User: How does a minibinder cover a site of greasy helix faces and exposed strands, bordered by charges? The target is a bacterial GIY-YIG nuclease family protein.

Target: MPNQSLLRLIKRWKRYEPRANWRQVPPKTRGVYVLYENRKGDTFKVTYIGVAGLGKTGGGGARGRLKSHNAKQKSWTHFSLFEVHYNITRDEIREIEALLLGIFRHDPRIDLTNKQKGSQKLYQLRHLSHWETSESPTRRSM

Starting binder: QIIIYYLDVPIKKDRFSESIIWTLNKYSEIKNKFKYSDDEEAIKKELDKLIKEHREKFPELQNQ

Computed backbone of the complex, before any changes:
């Protein structure tokens, strides 16, 4: 039986993956993604925060979002993913996006509670360890 | 879509990733607290409080 936690939404996450590894993102990965521009050494400029899993447009996952960003030749060099559990609804992903806008854009006009209330129960699905970016060196160097 | 051009994040003290994780965990707590309630105003109040708590907990991450 999956081990579920009511206090955890995140299934797993990777930080600061090189841009070239966007193809290695599993299909249908849903959640929050972040784009960065590497500055000096181990410092990164956050250039974009987005969500994946709002619909079937663009492939329906984070890989499709990253593919689109990669094609636009923006200056980003790295990305992070914060994958959510499978039972998180599209409306809940939309709420998370609105919440992040309220936090990082400083726009007081953002209505974070509009639309549907999340009627989905949050489940502790499978207890997955938080994993850091740990892909093989060959994938990372590609 | 959220575009941020001026927030620098050092990997060794990755408060930004901590902030994302904290925010998602707080969201989950609020959703669990109100999973049997349809009090939209109370939910909105809790989400607004979360945003203020974030500013207090992660003041170094404020954009601007």
């Amino acid at each position: 039986m999956p081990n579920q936690s009511l206090l955890r939404l995140i299934k797993r996450w990777k930080r600061y993956e090189p841009r070239a590894n966007w193809r290695q993102v599993p299909p249908k990965t849903r959640g929050v993604y972040v784009l960065y521009e590497n500055r000096k050494g181990d410092t990164f400029k956050v250039t974009y925060i987005g969500v994946a899993g709002l619909g079937k447009t663009g492939g329906g996952g984070a890989r499709g979002r990253l593919k689109s960003h990669n094609a636009k030749q923006k200056s980003w060099t790295h990305f992070s993913l914060f994958e959510v559990h499978y039972n998180i609804t599209r409306d809940e992903i939309r709420e998370i996006e609105a919440l992040l806008l309220g936090i990082f854009r400083h726009d007081p006009r953002i209505d974070l509670t509009n639309k549907q209330k999340g009627s989905q129960k949050l489940y502790q699905l499978r207890h997955l360890s938080h994993w850091e970016t740990s892909e093989s060196p060959t994938r990372r160097s590609m | 879509q959220i575009i941020i051009y001026y927030l620098d994040v050092p990997i060794k003290k990755d408060r930004f990733s901590e902030s994302i994780i904290w925010t998602l965990n707080k969201y989950s707590e609020i959703k669990n607290k109100f999973k049997y309630s349809d009090d939209e105003e109370a939910i909105k109040k809790e989400l607004d409080k979360l945003i203020k708590e974030h500013r207090e907990k992660f003041p170094e991450l404020q954009n601007q």

Reply: It has to fit nonpolar side chains to the surface while satisfying the polar groups it buries. Nothing here is measured in a lab: structures and effects alike are computed. Each variant is compared with the incumbent, the best design so far, and mutations always refer to the binder.

User: Would I11K+S28A+N32L be a gain or a loss? Ile11 lies against target Tyr16, Asp42 and Phe44, while Ser28 and Asn32 contact target Leu6.

Reply: Neither is predicted. Lys11 keeps the same partners, probably through its hydrocarbon stem. Ala28 meets target Leu9, and Leu32 finds no lasting partner.

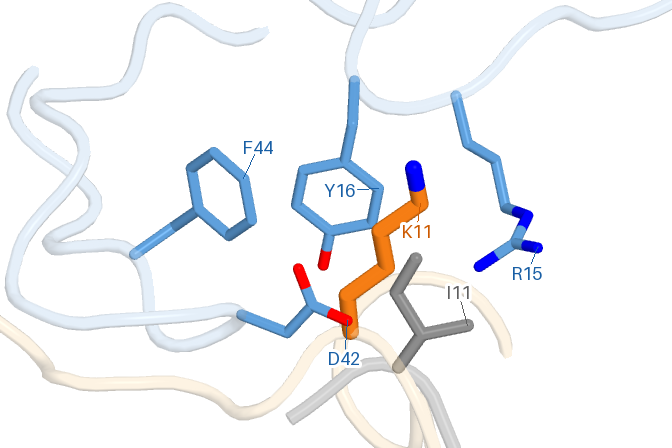
I11K beside target Arg15, Tyr16, Asp42 and Phe44, with old side chains gray, new ones orange and target residues blue. Each close-up shows one of several predicted models, with close polar atoms joined by dashes; only those that persist from model to model count as bonds in the text.

User: Does Q1G+T23V damage binding? Gln1 grazes target Tyr48 and Glu97; Thr23, in the first helix, touches target Leu99 and Ile103.

Reply: It doesn't; predicted binding is stable. Gly1 remains loosely engaged, and valine, shaped like threonine, still reaches Ile103.

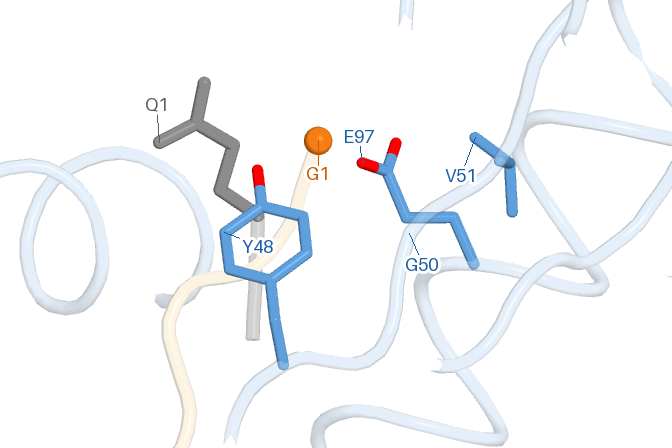
Q1G with target Tyr48, Gly50, Val51 and Glu97, the old binder overlaid on the new pose.

User: What does I11V+K12V do? Ile11 has the contacts above, and Lys12 brushes target Asp42.

Reply: Nothing notable in the prediction. Neither valine holds a steady contact, suggesting that these positions contribute little.

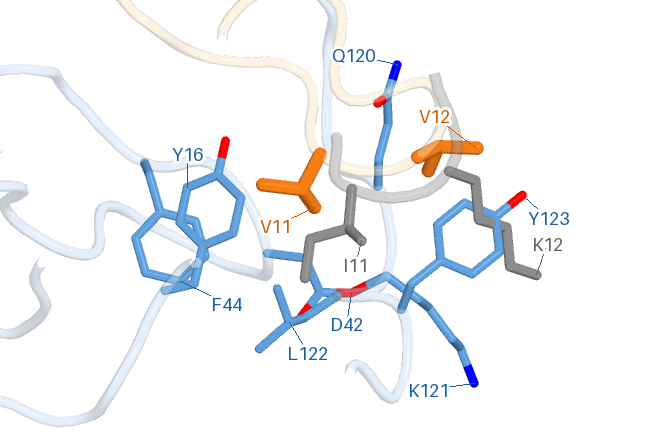
I11V and K12V with target Tyr16, Asp42 and Phe44.

User: How does F16A+S28D+E29K look? Phe16 sits among target Val34, Tyr36, Val46, Ile49 and Phe104. Ser28 bonds to the target backbone, and Glu29 is free.

Reply: Poor; modelled binding deteriorates. Ala16 only skims Tyr36 and Val46, and Asp28 lies against the target's nonpolar Leu9. An emptied pocket is a plausible cause, though not an isolated one.

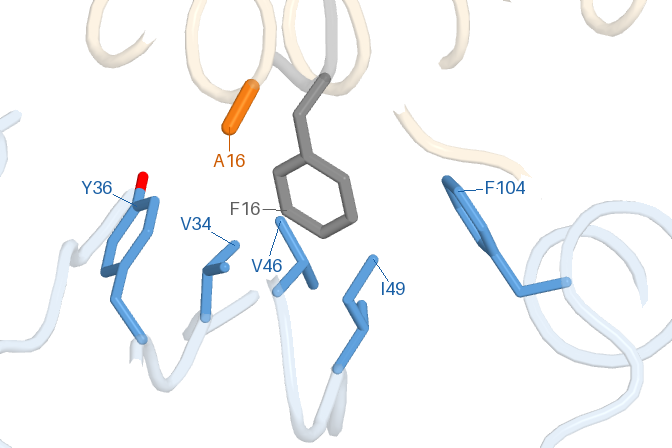
F16A with target Val34, Tyr36, Val46, Ile49 and Phe104.

User: Is I4K+S17A+K31Y a gain or a loss? Ile4 grazes the target strand around Tyr48, Ser17 touches target Arg15 and Phe82, and Lys31 pairs with target Glu92 and Glu95.

Reply: A large predicted loss. Lys4 rests on Tyr48, and Ala17 loses Phe82. Tyr31 hydrogen-bonds to Glu92 but cannot form salt bridges, which may matter beside these acids.

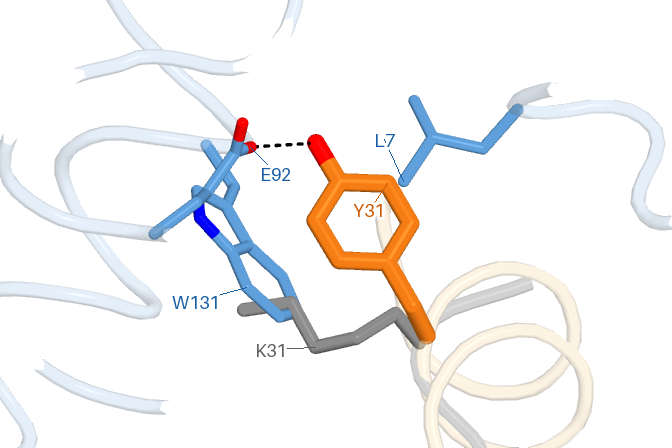
K31Y with target Leu7, Glu92 and Trp131, the old binder overlaid on the new pose.

User: Assess whether I2L+I20S+T23L damages binding. Ile2 skims target Tyr48 and Ile49, Ile20 meets target Phe82 and Phe104, and Thr23 touches target Leu99 and Ile103.

Reply: It does; predicted binding suffers badly. No reliable placement emerges, so new contacts cannot be read. A small polar serine may suit those aromatic rings poorly.

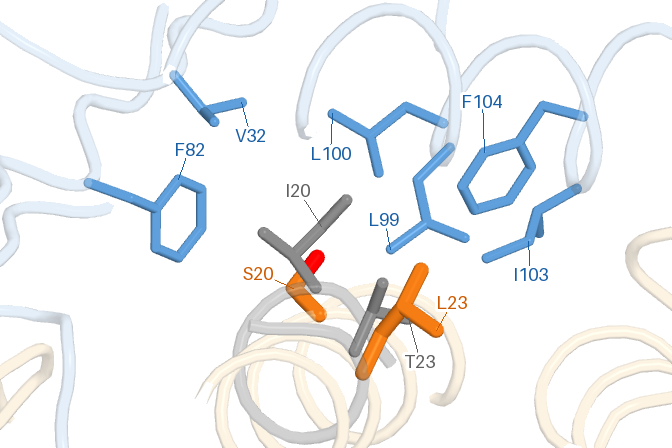
T23L and I20S, overlaid on the incumbent's pose, with target Phe82, Leu99, Ile103 and Phe104.

User: What does L7Q+Y27D do? Leu7 pairs its backbone with target Val46. Tyr27 covers target Leu9, Ile96 and Leu99 and hydrogen-bonds to Glu95.

Reply: It sharply weakens predicted binding. Gln7 moves to target Arg109. Asp27 loses Ile96 and Glu95, and a carboxylate probably fits badly among leucines near an acid.

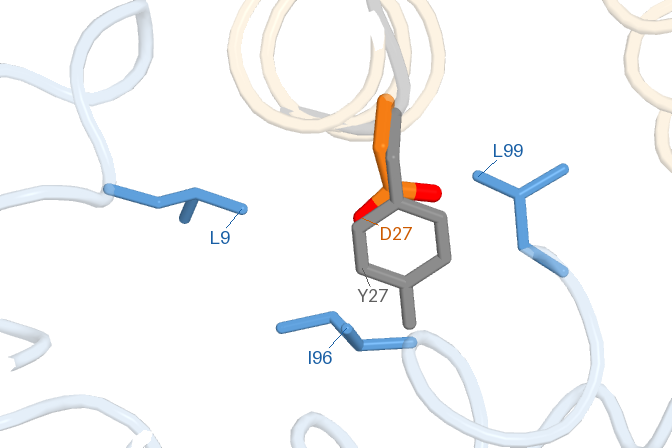
Y27D with target Leu9, Ile96 and Leu99, the old binder overlaid on the new pose.

User: How does L24F+H54N look? Leu24 sits among target Leu9, Ile10, Val32 and Ile96. His54, in the second helix, touches target Ile103 and Phe104.

Reply: Promising: predicted binding improves, and this becomes the incumbent. Phe24 keeps leucine's partners and adds Phe82 and Val84, while Asn54 retains Ile103. Binder Arg55 gains a bond to the target's Gly102 backbone. A fuller pocket is a likely reason, but the mutations share the credit.

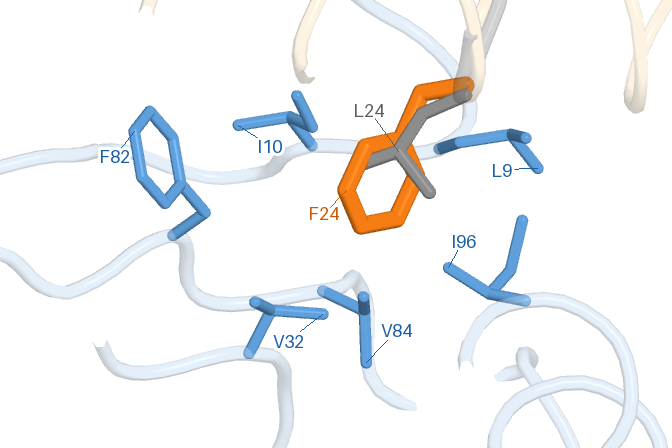
L24F with target Leu9, Ile10, Val32, Phe82, Val84 and Ile96, the old binder overlaid on the new pose.

User: Would L7K+E29D be a gain or a loss? Leu7 both rests on and backbone-bonds to target Val46; Glu29 is free.

Reply: A predicted loss. Lys7 has no lasting partner, and Asp29 merely brushes target Leu6. As with glutamine, the Val46 pairing disappears, suggesting that a nonpolar side chain helps seat the strand.

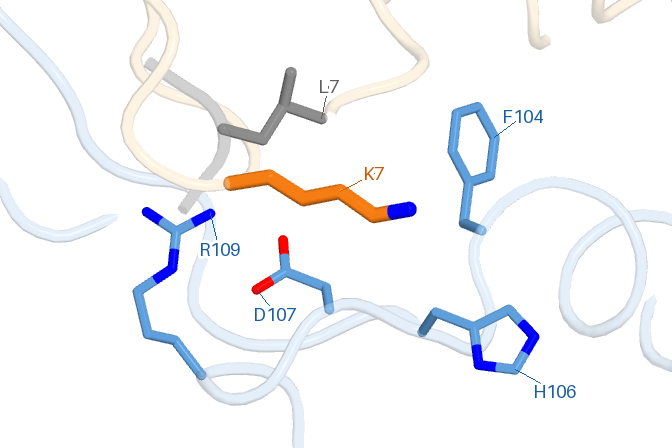
L7K with target Phe104, His106, Asp107 and Arg109, the old binder overlaid on the new pose.

User: Does Q1G+V9S+N32L damage binding? Gln1 grazes target Tyr48, Ile49 and Glu97, Val9 grazes target Tyr16 and Phe44, and Asn32 is now unengaged.

Reply: It doesn't; predicted binding improves, making this the incumbent. Gly1 bonds through its backbone to target Ile49 and Glu97, and binder Ile3 pairs with target Thr47. Leu32 covers target Leu6 and Leu7, while Ser9 stays peripheral. Better strand pairing may explain the gain. Q1G and N32L each appeared in neutral variants, so Ser9 or the context may matter.

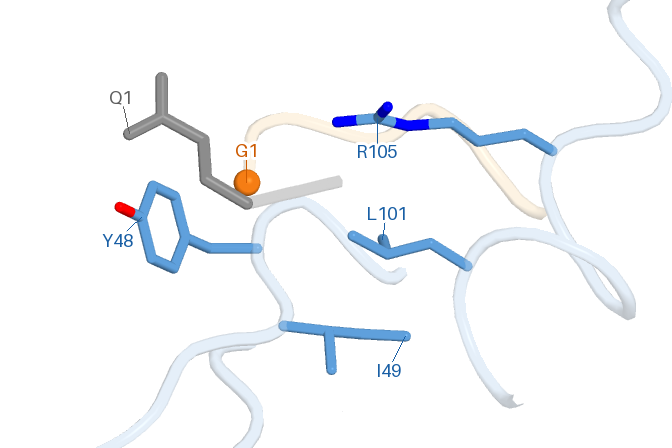
Q1G with target Tyr48, Ile49, Leu101 and Arg105.

User: What does F16W+N54T+Q62R do? Phe16 occupies the target's Tyr36 pocket, Asn54 touches target Ile103, and Gln62 hydrogen-bonds to target His106.

Reply: It greatly weakens modelled binding. Trp16 gains contacts, including a hydrogen bond to Tyr36, and Thr54 keeps Ile103. However, Arg62 loses the His106 bond, and binder Gly1 and Ile3 lose their strand pairing. The larger ring may displace the strand.

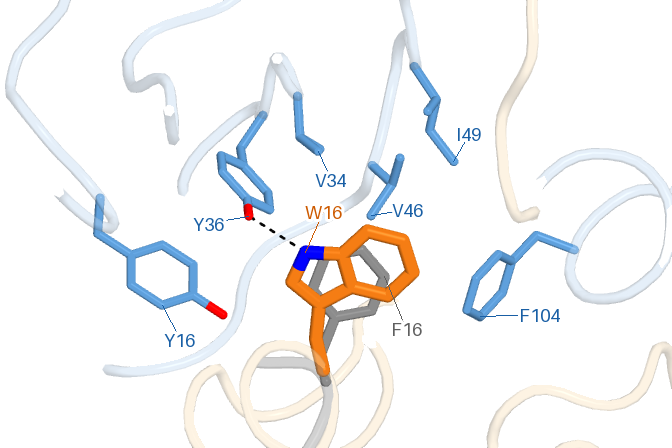
F16W with target Tyr16, Val34, Tyr36, Val46, Ile49 and Phe104.

User: How does I20M+K35Q look? Ile20 now meets target Phe82 and Leu100, and Lys35, in a loop, skims target Ser129.

Reply: Very poor; predicted binding falls steeply. Met20 keeps both partners and Gln35 bonds to target Thr133, yet binder Gly1 and Ile3 again come unpaired. The local contacts don't explain why.

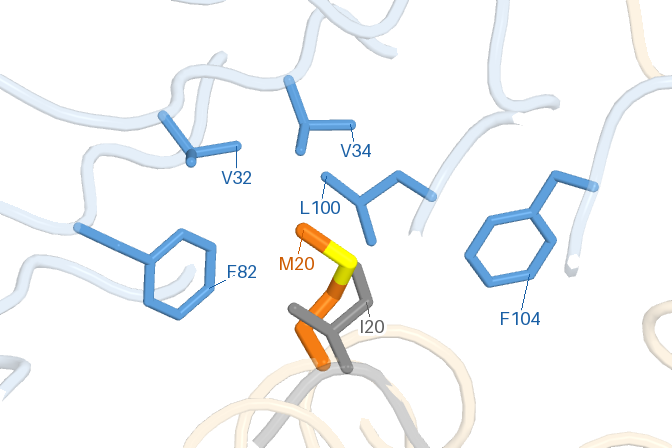
I20M with target Val32, Val34, Phe82, Leu100 and Phe104.

User: Is I20M+S37G a gain or a loss? Alongside Ile20, it replaces Ser37, which brushes target Arg126.

Reply: A large predicted loss. Met20 keeps the same partners, Gly37 has none, and the same pairing goes. Methionine is the common factor, so this spot may prefer isoleucine's compact, branched shape.

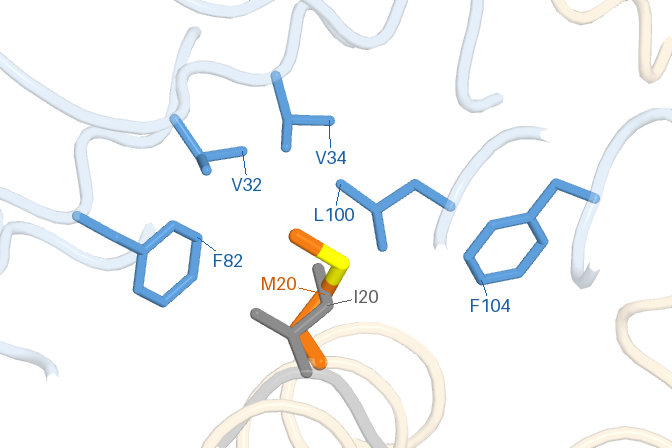
I20M, from the variant with S37G, beside target Val32, Val34, Phe82, Leu100 and Phe104.

User: Assess whether F16I+I51L+N54K damages binding. Phe16 fills its pocket, Ile51 lies on target Leu99 and Ile103, and Asn54 touches Ile103.

Reply: It does, severely, in the prediction. Ile16 trades target Val34 for Phe44, Leu51 leaves both its partners, and Lys54 bonds to the Ile103 backbone. Binder Gly1 loses its bonds. Shape seems to matter beyond hydrophobicity, though no single mutation can be blamed.

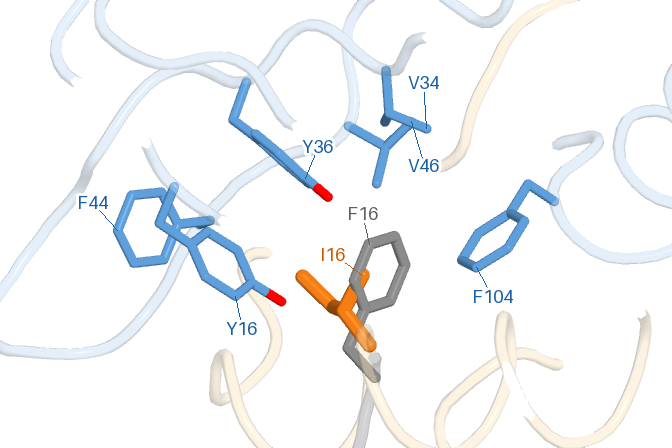
F16I with target Tyr16, Val34, Tyr36, Phe44, Val46 and Phe104.

User: What does I3T+R55H do? Ile3 nestles against target Val46 through Ile49, Phe104 and Arg105, and Arg55 bonds to the target's Gly102 backbone.

Reply: It weakens predicted binding. Thr3 keeps no steady contact, binder Gly1 unpairs, and His55 bonds to target Ile103 instead. Threonine is probably too small and polar to anchor the strand.

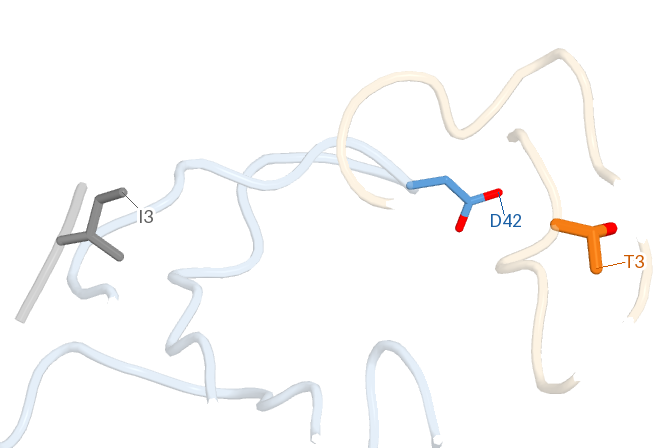
I3T with target Asp42, the old binder overlaid on the new pose.

User: How does S28H+N54Y look? Ser28 now bonds to the target's Leu7 backbone and touches Leu9; Asn54 rests on target Ile103.

Reply: Very poor; modelled binding drops sharply. His28 keeps only Leu9, and Tyr54 stays on Ile103. Binder Ile51 loses target Leu99 and binder Arg55 loses its bond, so the added bulk may push the helices out of place.

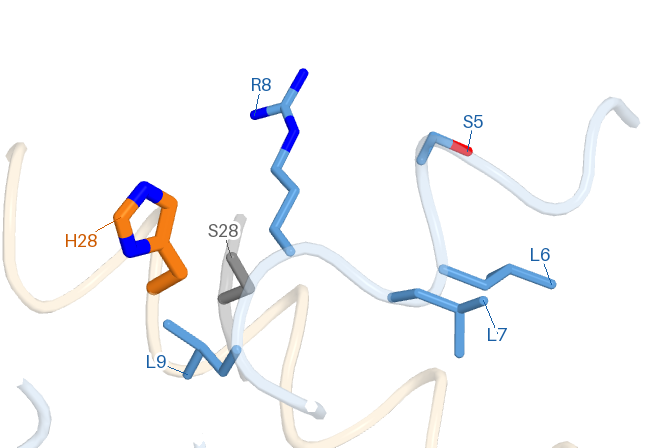
S28H with target Ser5, Leu6, Leu7, Arg8 and Leu9.

User: Which design comes out best, and what does this target want?

Reply: The best predicted binder carries Q1G+V9S+L24F+N32L+H54N, and its interface is modelled with confidence.

Final binder: GIIIYYLDSPIKKDRFSESIIWTFNKYSEIKLKFKYSDDEEAIKKELDKLIKENREKFPELQNQ

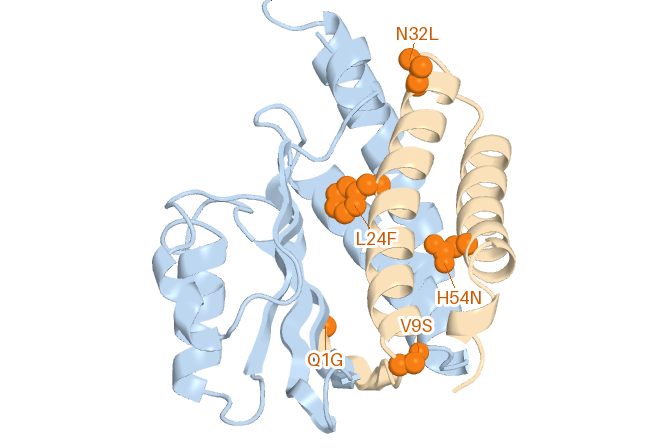
The final complex, with the target pale blue, the binder pale orange and side chains that differ from the start as orange spheres.

Reply: The predictions favor a binder strand paired along target Phe44 through Ile49, starting at Gly1 and anchored by nonpolar Ile3 and Leu7. On the first helix, they favor Phe16 by target Tyr36, branched Ile20 by target Phe82, aromatic Phe24 reaching target Val84, and Tyr27 over target Ile96. Positively charged Lys31 suits target Glu92. On the second helix, Ile51 and modestly sized Asn54 cover target Ile103.

They disfavor polar replacements for the binder's nonpolar anchors, resizing Phe16, methionine at 20, and bulky rings at 28 and 54 together. Because mutations come in groups, these preferences are inferences. Added local contacts do not ensure a predicted gain, especially when strand pairing is lost.